# Mutating a minibinder against a bacterial DUF507 protein

The target is a bacterial DUF507 domain-containing protein, or possibly one domain of it. Its site combines helical surfaces, where hydrophobic side chains lie among charged ones, with an internal loop and both ends of the chain.

Target sequence: MSSRLSREKINYLSKRILEALTRNEQVEFLDDPNEIRLIIVRSIEEEMKLYELLDKKAIDKIQSQKKSIEEGSREWEILYRKYYNDELSKLGKLSE

Starting minibinder, 94 residues: MKKKLTKKERKKEIRKKSRIILRIIARALAQGLKEQRGGLSKKEFREEYFEGFNALFIIFLRLVEKLFGEPDKEEIKEYYKELKKLYKEYLKQV

Predicted starting complex, target first:
């Protein structure tokens, strides 16, 4: 199972976030829901591209190993998660 | 006479509004992730939860920048601290 948010989930989450902002009276100062929607959608799309790049970098590092490591194997999953998190940490994300 | 906010008062108001936005979107994200969990294992869900909250902070900062202007370094640190608190709070439900 992928450790990355799918496009379908991102679309769902975007709608959930927008609905929460537009329905909440505490943020009535947000008076342009179309602009807010565009910011949310574009931010998620750009984050998806970033995570796709991290995925590719992690896979490239695995494939650069001298020994062949079968995709989907236990060893592959351990290395993928390690390399992916290493790349993610370079961006100042929540990882240690 | 129109009420005029000082620079300090305006900045305080922006931080208050920004924190409200952060709490709303964090709750929406956490609830949405649970709704879309499907057959994910606990470990897989926690990984998506981690990635979701990292993306959330970027979404938050872009919203704040567009609406109120770029926050300074100290404001970003305080928002990030609040995000981490919210992340840990919601993670207990996973």

Binder helix 1 lies along the target from K9 to F29. Helix 2 crosses the target's central helix and reaches both termini, while helix 3 touches target L94. All structures here are computed models, and the binding outcomes are predicted from them rather than measured. Each candidate is built on and compared with the reference, the best design so far.

## E48F

E48F, in binder helix 2, is predicted to weaken binding. Phenylalanine still rests against target L5 and K9, but cannot form the glutamate's salt bridge with K9, a likely reason for the loss. Distant contacts with target F29 and L30 also disappear.

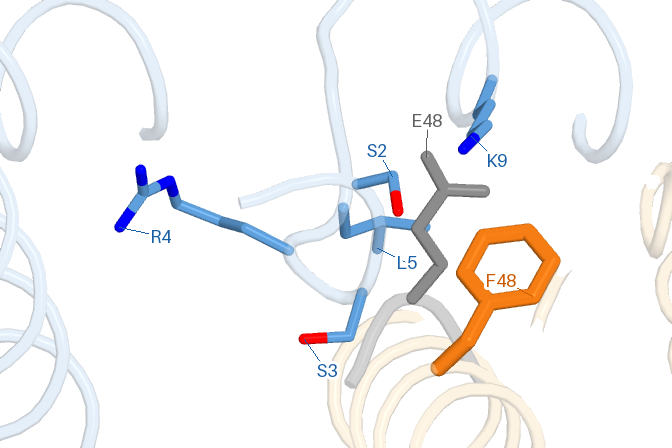
Binder E48F beside target L5 and K9, with the old side chain gray, the new one orange and target residues blue. The close-ups each come from a single predicted structure, whose polar contacts are dashed; some don't hold up in repeat predictions, and the text doesn't count them.

## L67Q

With L67Q, the modelled interaction gets stronger, and this candidate becomes the reference. The helix 2 leucine only packs against target L30; glutamine keeps that contact and hydrogen bonds to the backbone of target E28. Loops often leave backbone groups unpaired, which may explain why an amide suits this spot.

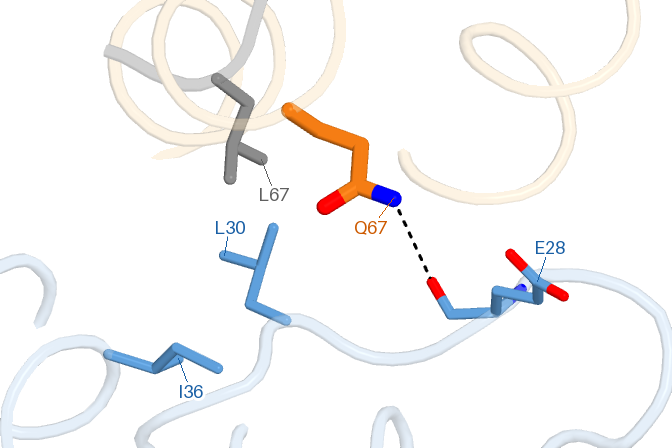
Binder L67Q with target E28, L30 and I36.

## F50M

F50M leaves predicted binding about the same and is not kept. In helix 2, methionine preserves the ring's packing against target L88 and L94 while trading target Y51 for S95, so an aromatic side chain appears dispensable.

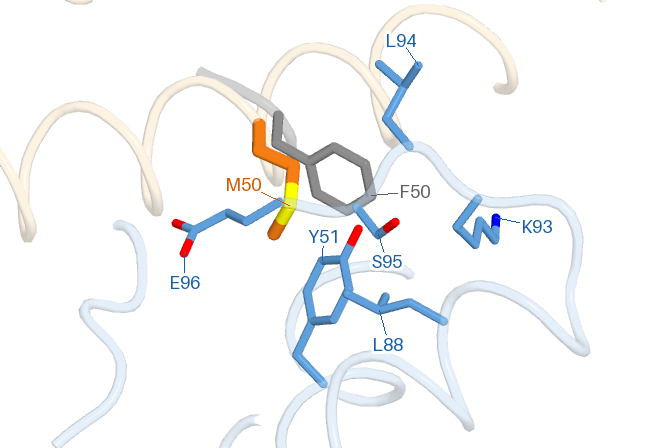
Binder F50M among target Y51, L88, L94 and S95.

## Q36R/N54D

The predicted effect of Q36R/N54D is strongly negative. In binder helix 1, Q36 packs against target K9 and Y12 and makes a backbone hydrogen bond to K9; arginine only grazes K9. In helix 2, aspartate loses the asparagine's packing and its hydrogen bonds to target Y51 and the L94 backbone. Either mutation could be responsible.

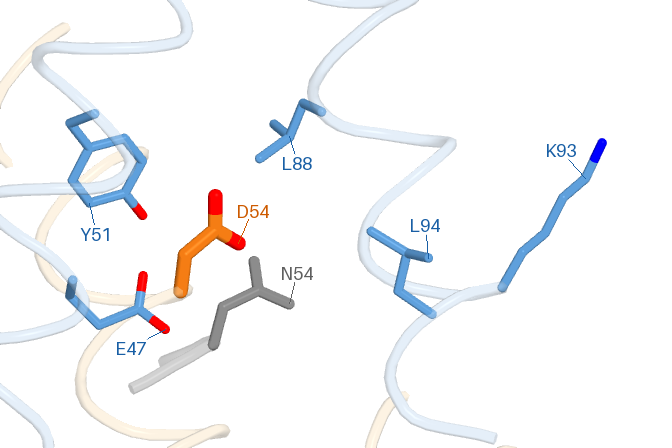
Binder N54D near target E47, Y51, K93 and L94.

## L91Y

L91Y is expected to hurt. Neither side chain at this helix 3 position holds a steady contact with the target. Packing shifts elsewhere, with both gains and losses, but the contacts offer no clear explanation.

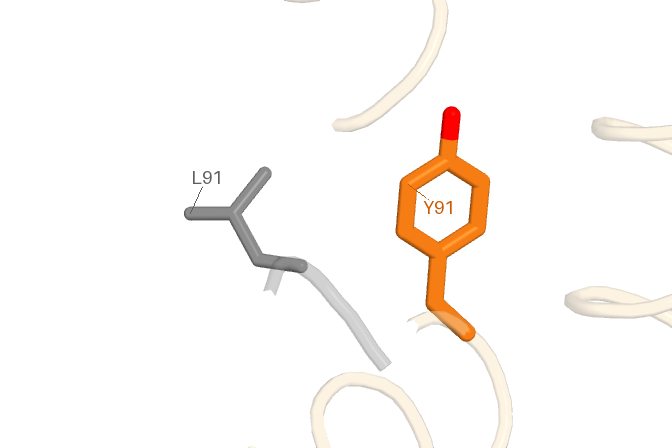
Binder L91Y, with the old binder overlaid on the new pose and no target residue near enough to draw.

## F50M/I59A

Together, F50M/I59A are predicted to strengthen binding, and both helix 2 mutations enter the reference. Methionine again meets target L88, L94 and S95. Alanine gives up the isoleucine's close packing against target I40 and I44, while binder L63 gains target I36 and I40. Since F50M alone is neutral, the benefit probably depends on I59A, perhaps because a smaller side chain lets the helix settle differently.

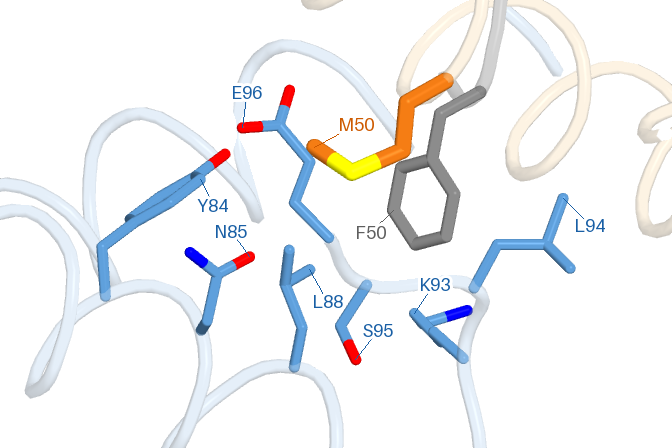
Binder F50M against target L88, L94 and S95.

## I20L

I20L makes no appreciable difference to the modelled interaction. Both isomers pack from helix 1 against target Q26 and V27, and the reference keeps isoleucine.

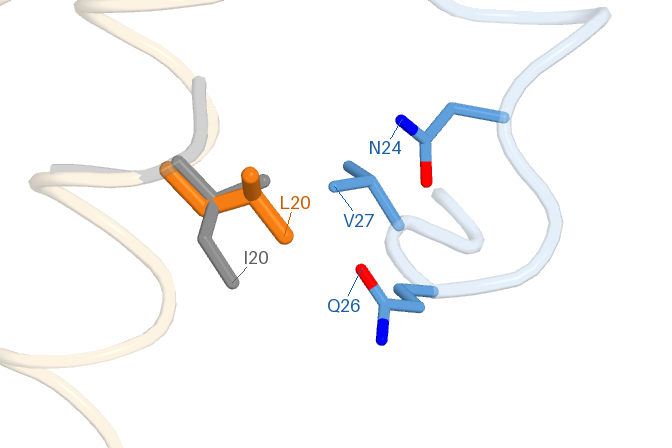
Binder I20L beside target N24, Q26 and V27.

## Q36M/I76V

The predicted effect of Q36M/I76V is neutral, and neither mutation is retained. Methionine loses the backbone hydrogen bond to target K9 but keeps the packing against K9 and Y12 and adds L13, possibly an even trade. Binder position 76, in helix 3, has no steady target contact with either residue.

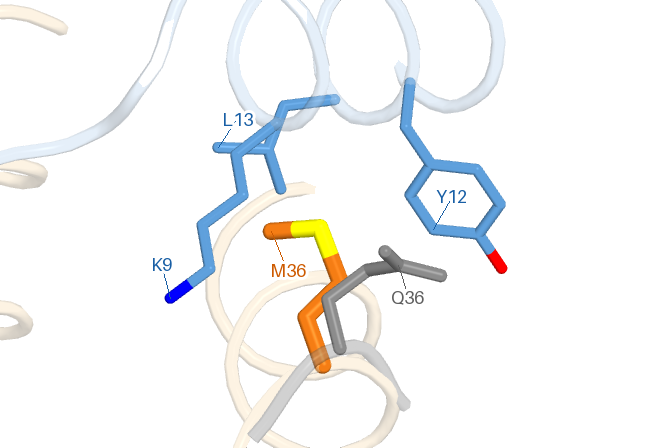
Binder Q36M with target K9, Y12 and L13.

## I25M

Predicted binding holds steady with I25M, so the reference stands. Methionine covers the same hydrophobic pair from helix 1 as isoleucine does, target I17 and L21.

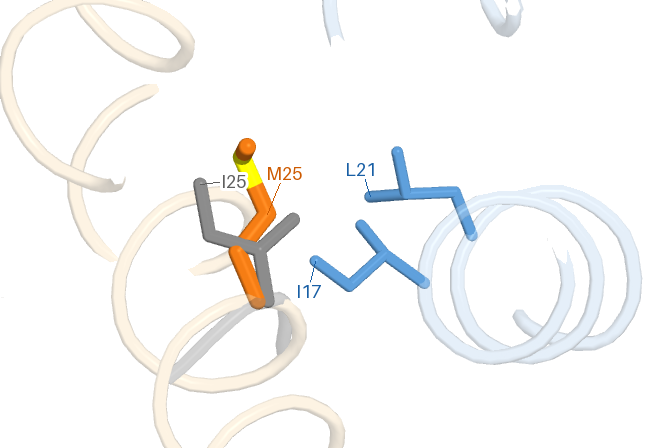
Binder I25M against target I17 and L21.

## I21E/L33V

I21E/L33V is expected to hurt badly. In the reference, these helix 1 residues meet hydrophobic partners: I21 touches target V27 and F29, and L33 touches target L13. Burying a charge or shortening the leucine could each be costly, but this candidate cannot be placed reliably on the target, so its contacts are unknown.

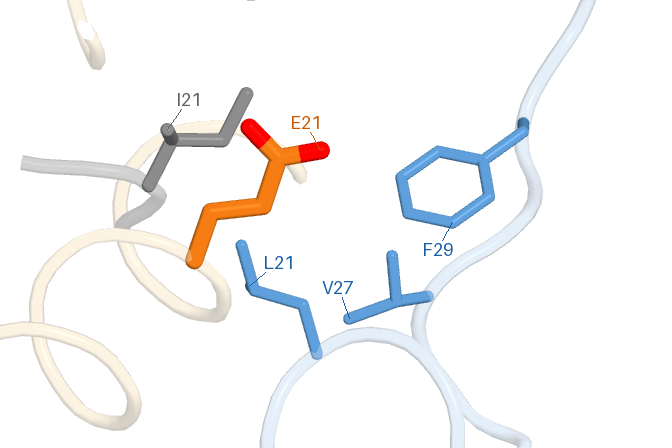
Binder I21E with target L21, V27 and F29.

## I20L/L33P/K43R

The modelled interaction gets much weaker with I20L/L33P/K43R. Binder L20 keeps the isoleucine's contacts and is neutral alone, while R43 in helix 2 no longer sits steadily near target R81. Proline loses the packing against target L13, and nearby binder Q36 loses its backbone hydrogen bond. Distortion of helix 1 by proline is a plausible cause, though no candidate isolates it.

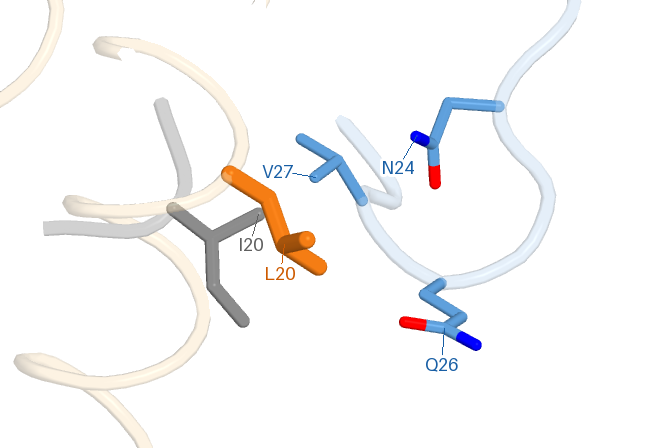
Binder I20L near target N24, Q26 and V27.

## I25Q/M50R

I25Q/M50R is expected neither to help nor to hurt, and is not carried forward. Glutamine still lies against target I17 and L21 despite its polar tip. Arginine gives up target L88 but forms a salt bridge with target E96, which may compensate.

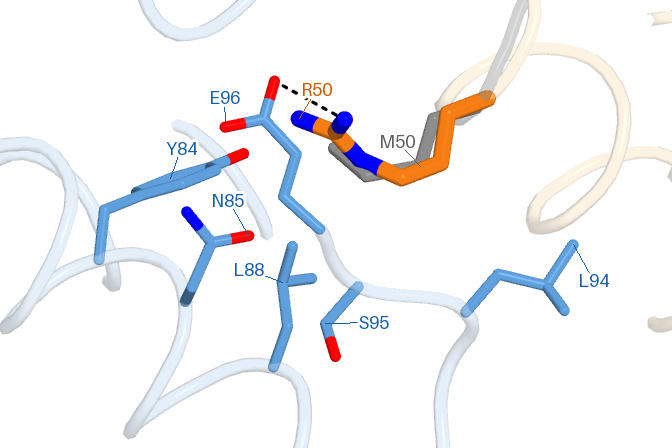
Binder M50R among target L88, L94, S95 and E96.

## I21D/R37E/I58N

I21D/R37E/I58N is predicted to weaken binding greatly, and the modelled pose is too uncertain to assign contacts. The mutations put a charge where the binder met target V27 and F29, reverse a loop charge near target K9, and make polar a helix 2 residue that packed against target E47. Both candidates with an acid at binder position 21 fare poorly, which is suggestive, although each carries other mutations.

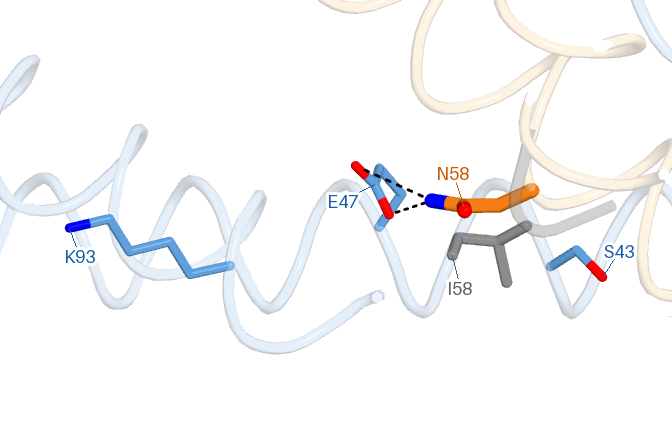
Binder I58N with target S43, E47 and K93.

## E35D/Q36I/K66D

With E35D/Q36I/K66D, the modelled interaction is essentially unchanged, and the reference stays. Binder D35 preserves the hydrogen bond to target Y12 and the salt bridge with target R16. Binder I36 exchanges its backbone hydrogen bond for packing against target L13. In helix 2, D66 turns a salt bridge with target D31 into a like-charge pairing, whose cost appears small or offset.

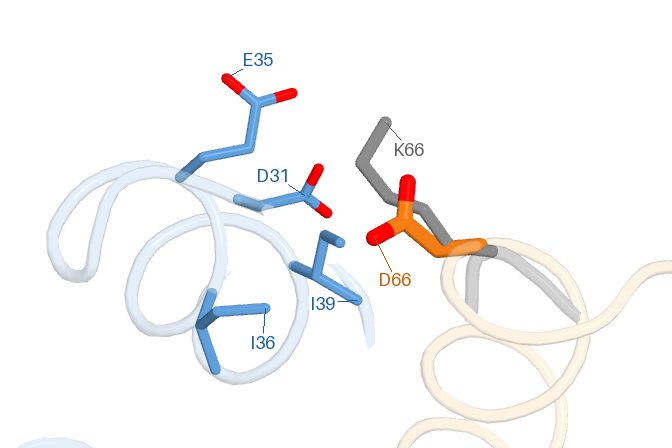
Binder K66D near target D31, E35 and I39.

## K43Y/N54F

For K43Y/N54F, the predicted effect is negative. Tyrosine replaces a like-charge approach to target R81 with packing. Phenylalanine still touches target L94 but loses K93 and the asparagine's hydrogen bond to the L94 backbone. That bond also disappears with N54D, suggesting that it matters, though neither substitution is tested alone.

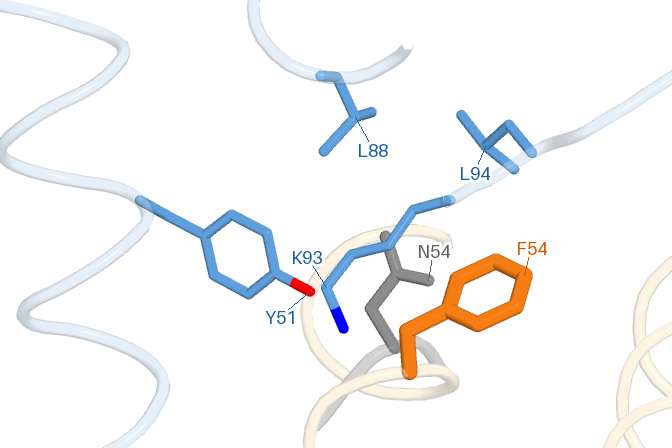
Binder N54F beside target Y51, L88, K93 and L94.

## K16R/E47K/I58V

K16R/E47K/I58V is expected to help, and becomes the reference. In binder helix 2, E47 only brushes target E96, whereas lysine hydrogen bonds to target Y80 and packs against Y84, despite the positive target R4 nearby. Binder R16, in helix 1, grazes target Q26, and binder V58 keeps the contact with target E47. The tyrosine contacts could explain the gain, but the three contributions cannot be separated.

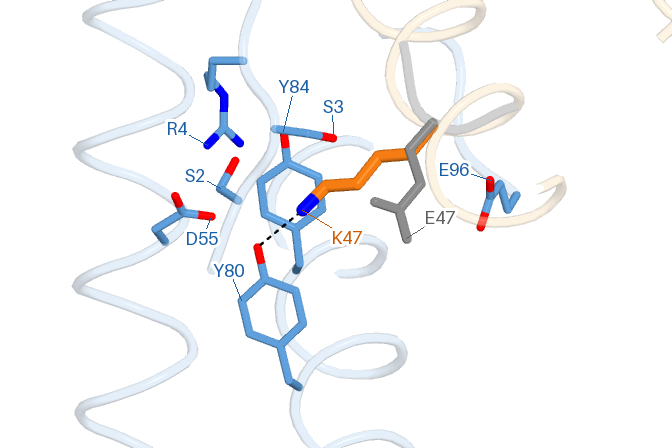
Binder E47K among target R4, Y80, Y84 and E96.

## L29F

L29F has little effect on predicted binding and is not adopted. The larger helix 1 side chain keeps target L13 and also reaches I17, without evident benefit.

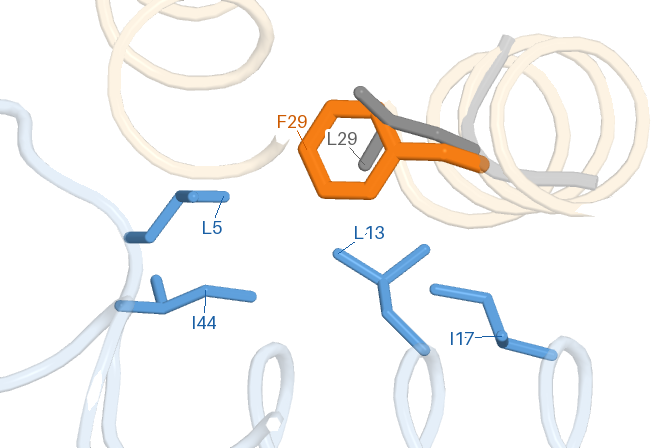
Binder L29F with target L5, L13, I17 and I44.

## What the target asks of a binder

The best design carries K16R/E47K/F50M/I58V/I59A/L67Q. Its interface is modelled confidently, and it is predicted to bind far better than the starting design.

Final sequence: MKKKLTKKERKKEIRRKSRIILRIIARALAQGLKEQRGGLSKKEFRKEYMEGFNALFVAFLRLVEKQFGEPDKEEIKEYYKELKKLYKEYLKQV

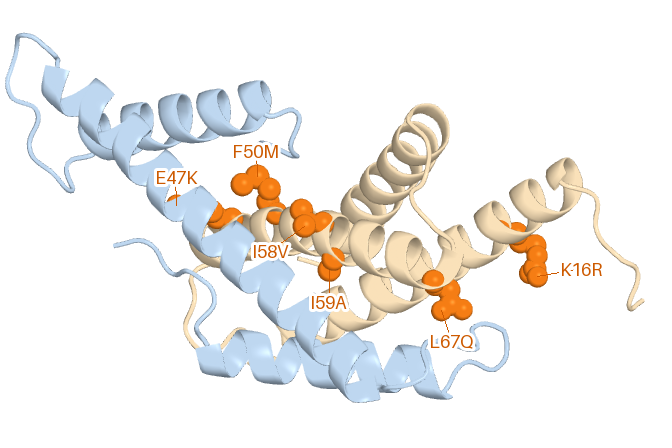
The final complex, with the target pale blue, the binder pale orange and side chains that differ from the start as orange spheres.

On binder helix 1, the predictions favor a largely hydrophobic face, with I21 against target V27 and F29 and L33 against target L13. An acid at binder position 35 pairs with target R16. Binder positions 20, 25 and 29 tolerate the substitutions tried, and position 36 accepts uncharged side chains that preserve its packing.

On binder helix 2, they favor specific polar partners: glutamate at 48 for target K9, and amides at 54 and 67 for the target's loop backbones. Binder position 50 accepts several large side chains along the target's tail. Alanine at 59 and lysine at 47 are favored in the combinations tested.

The predictions argue against aromatic replacements at binder positions 48 and 91. Less certainly, because these mutations come in combinations, they also disfavor acids at 21, proline at 33, arginine at 36 and loss of the asparagine at 54.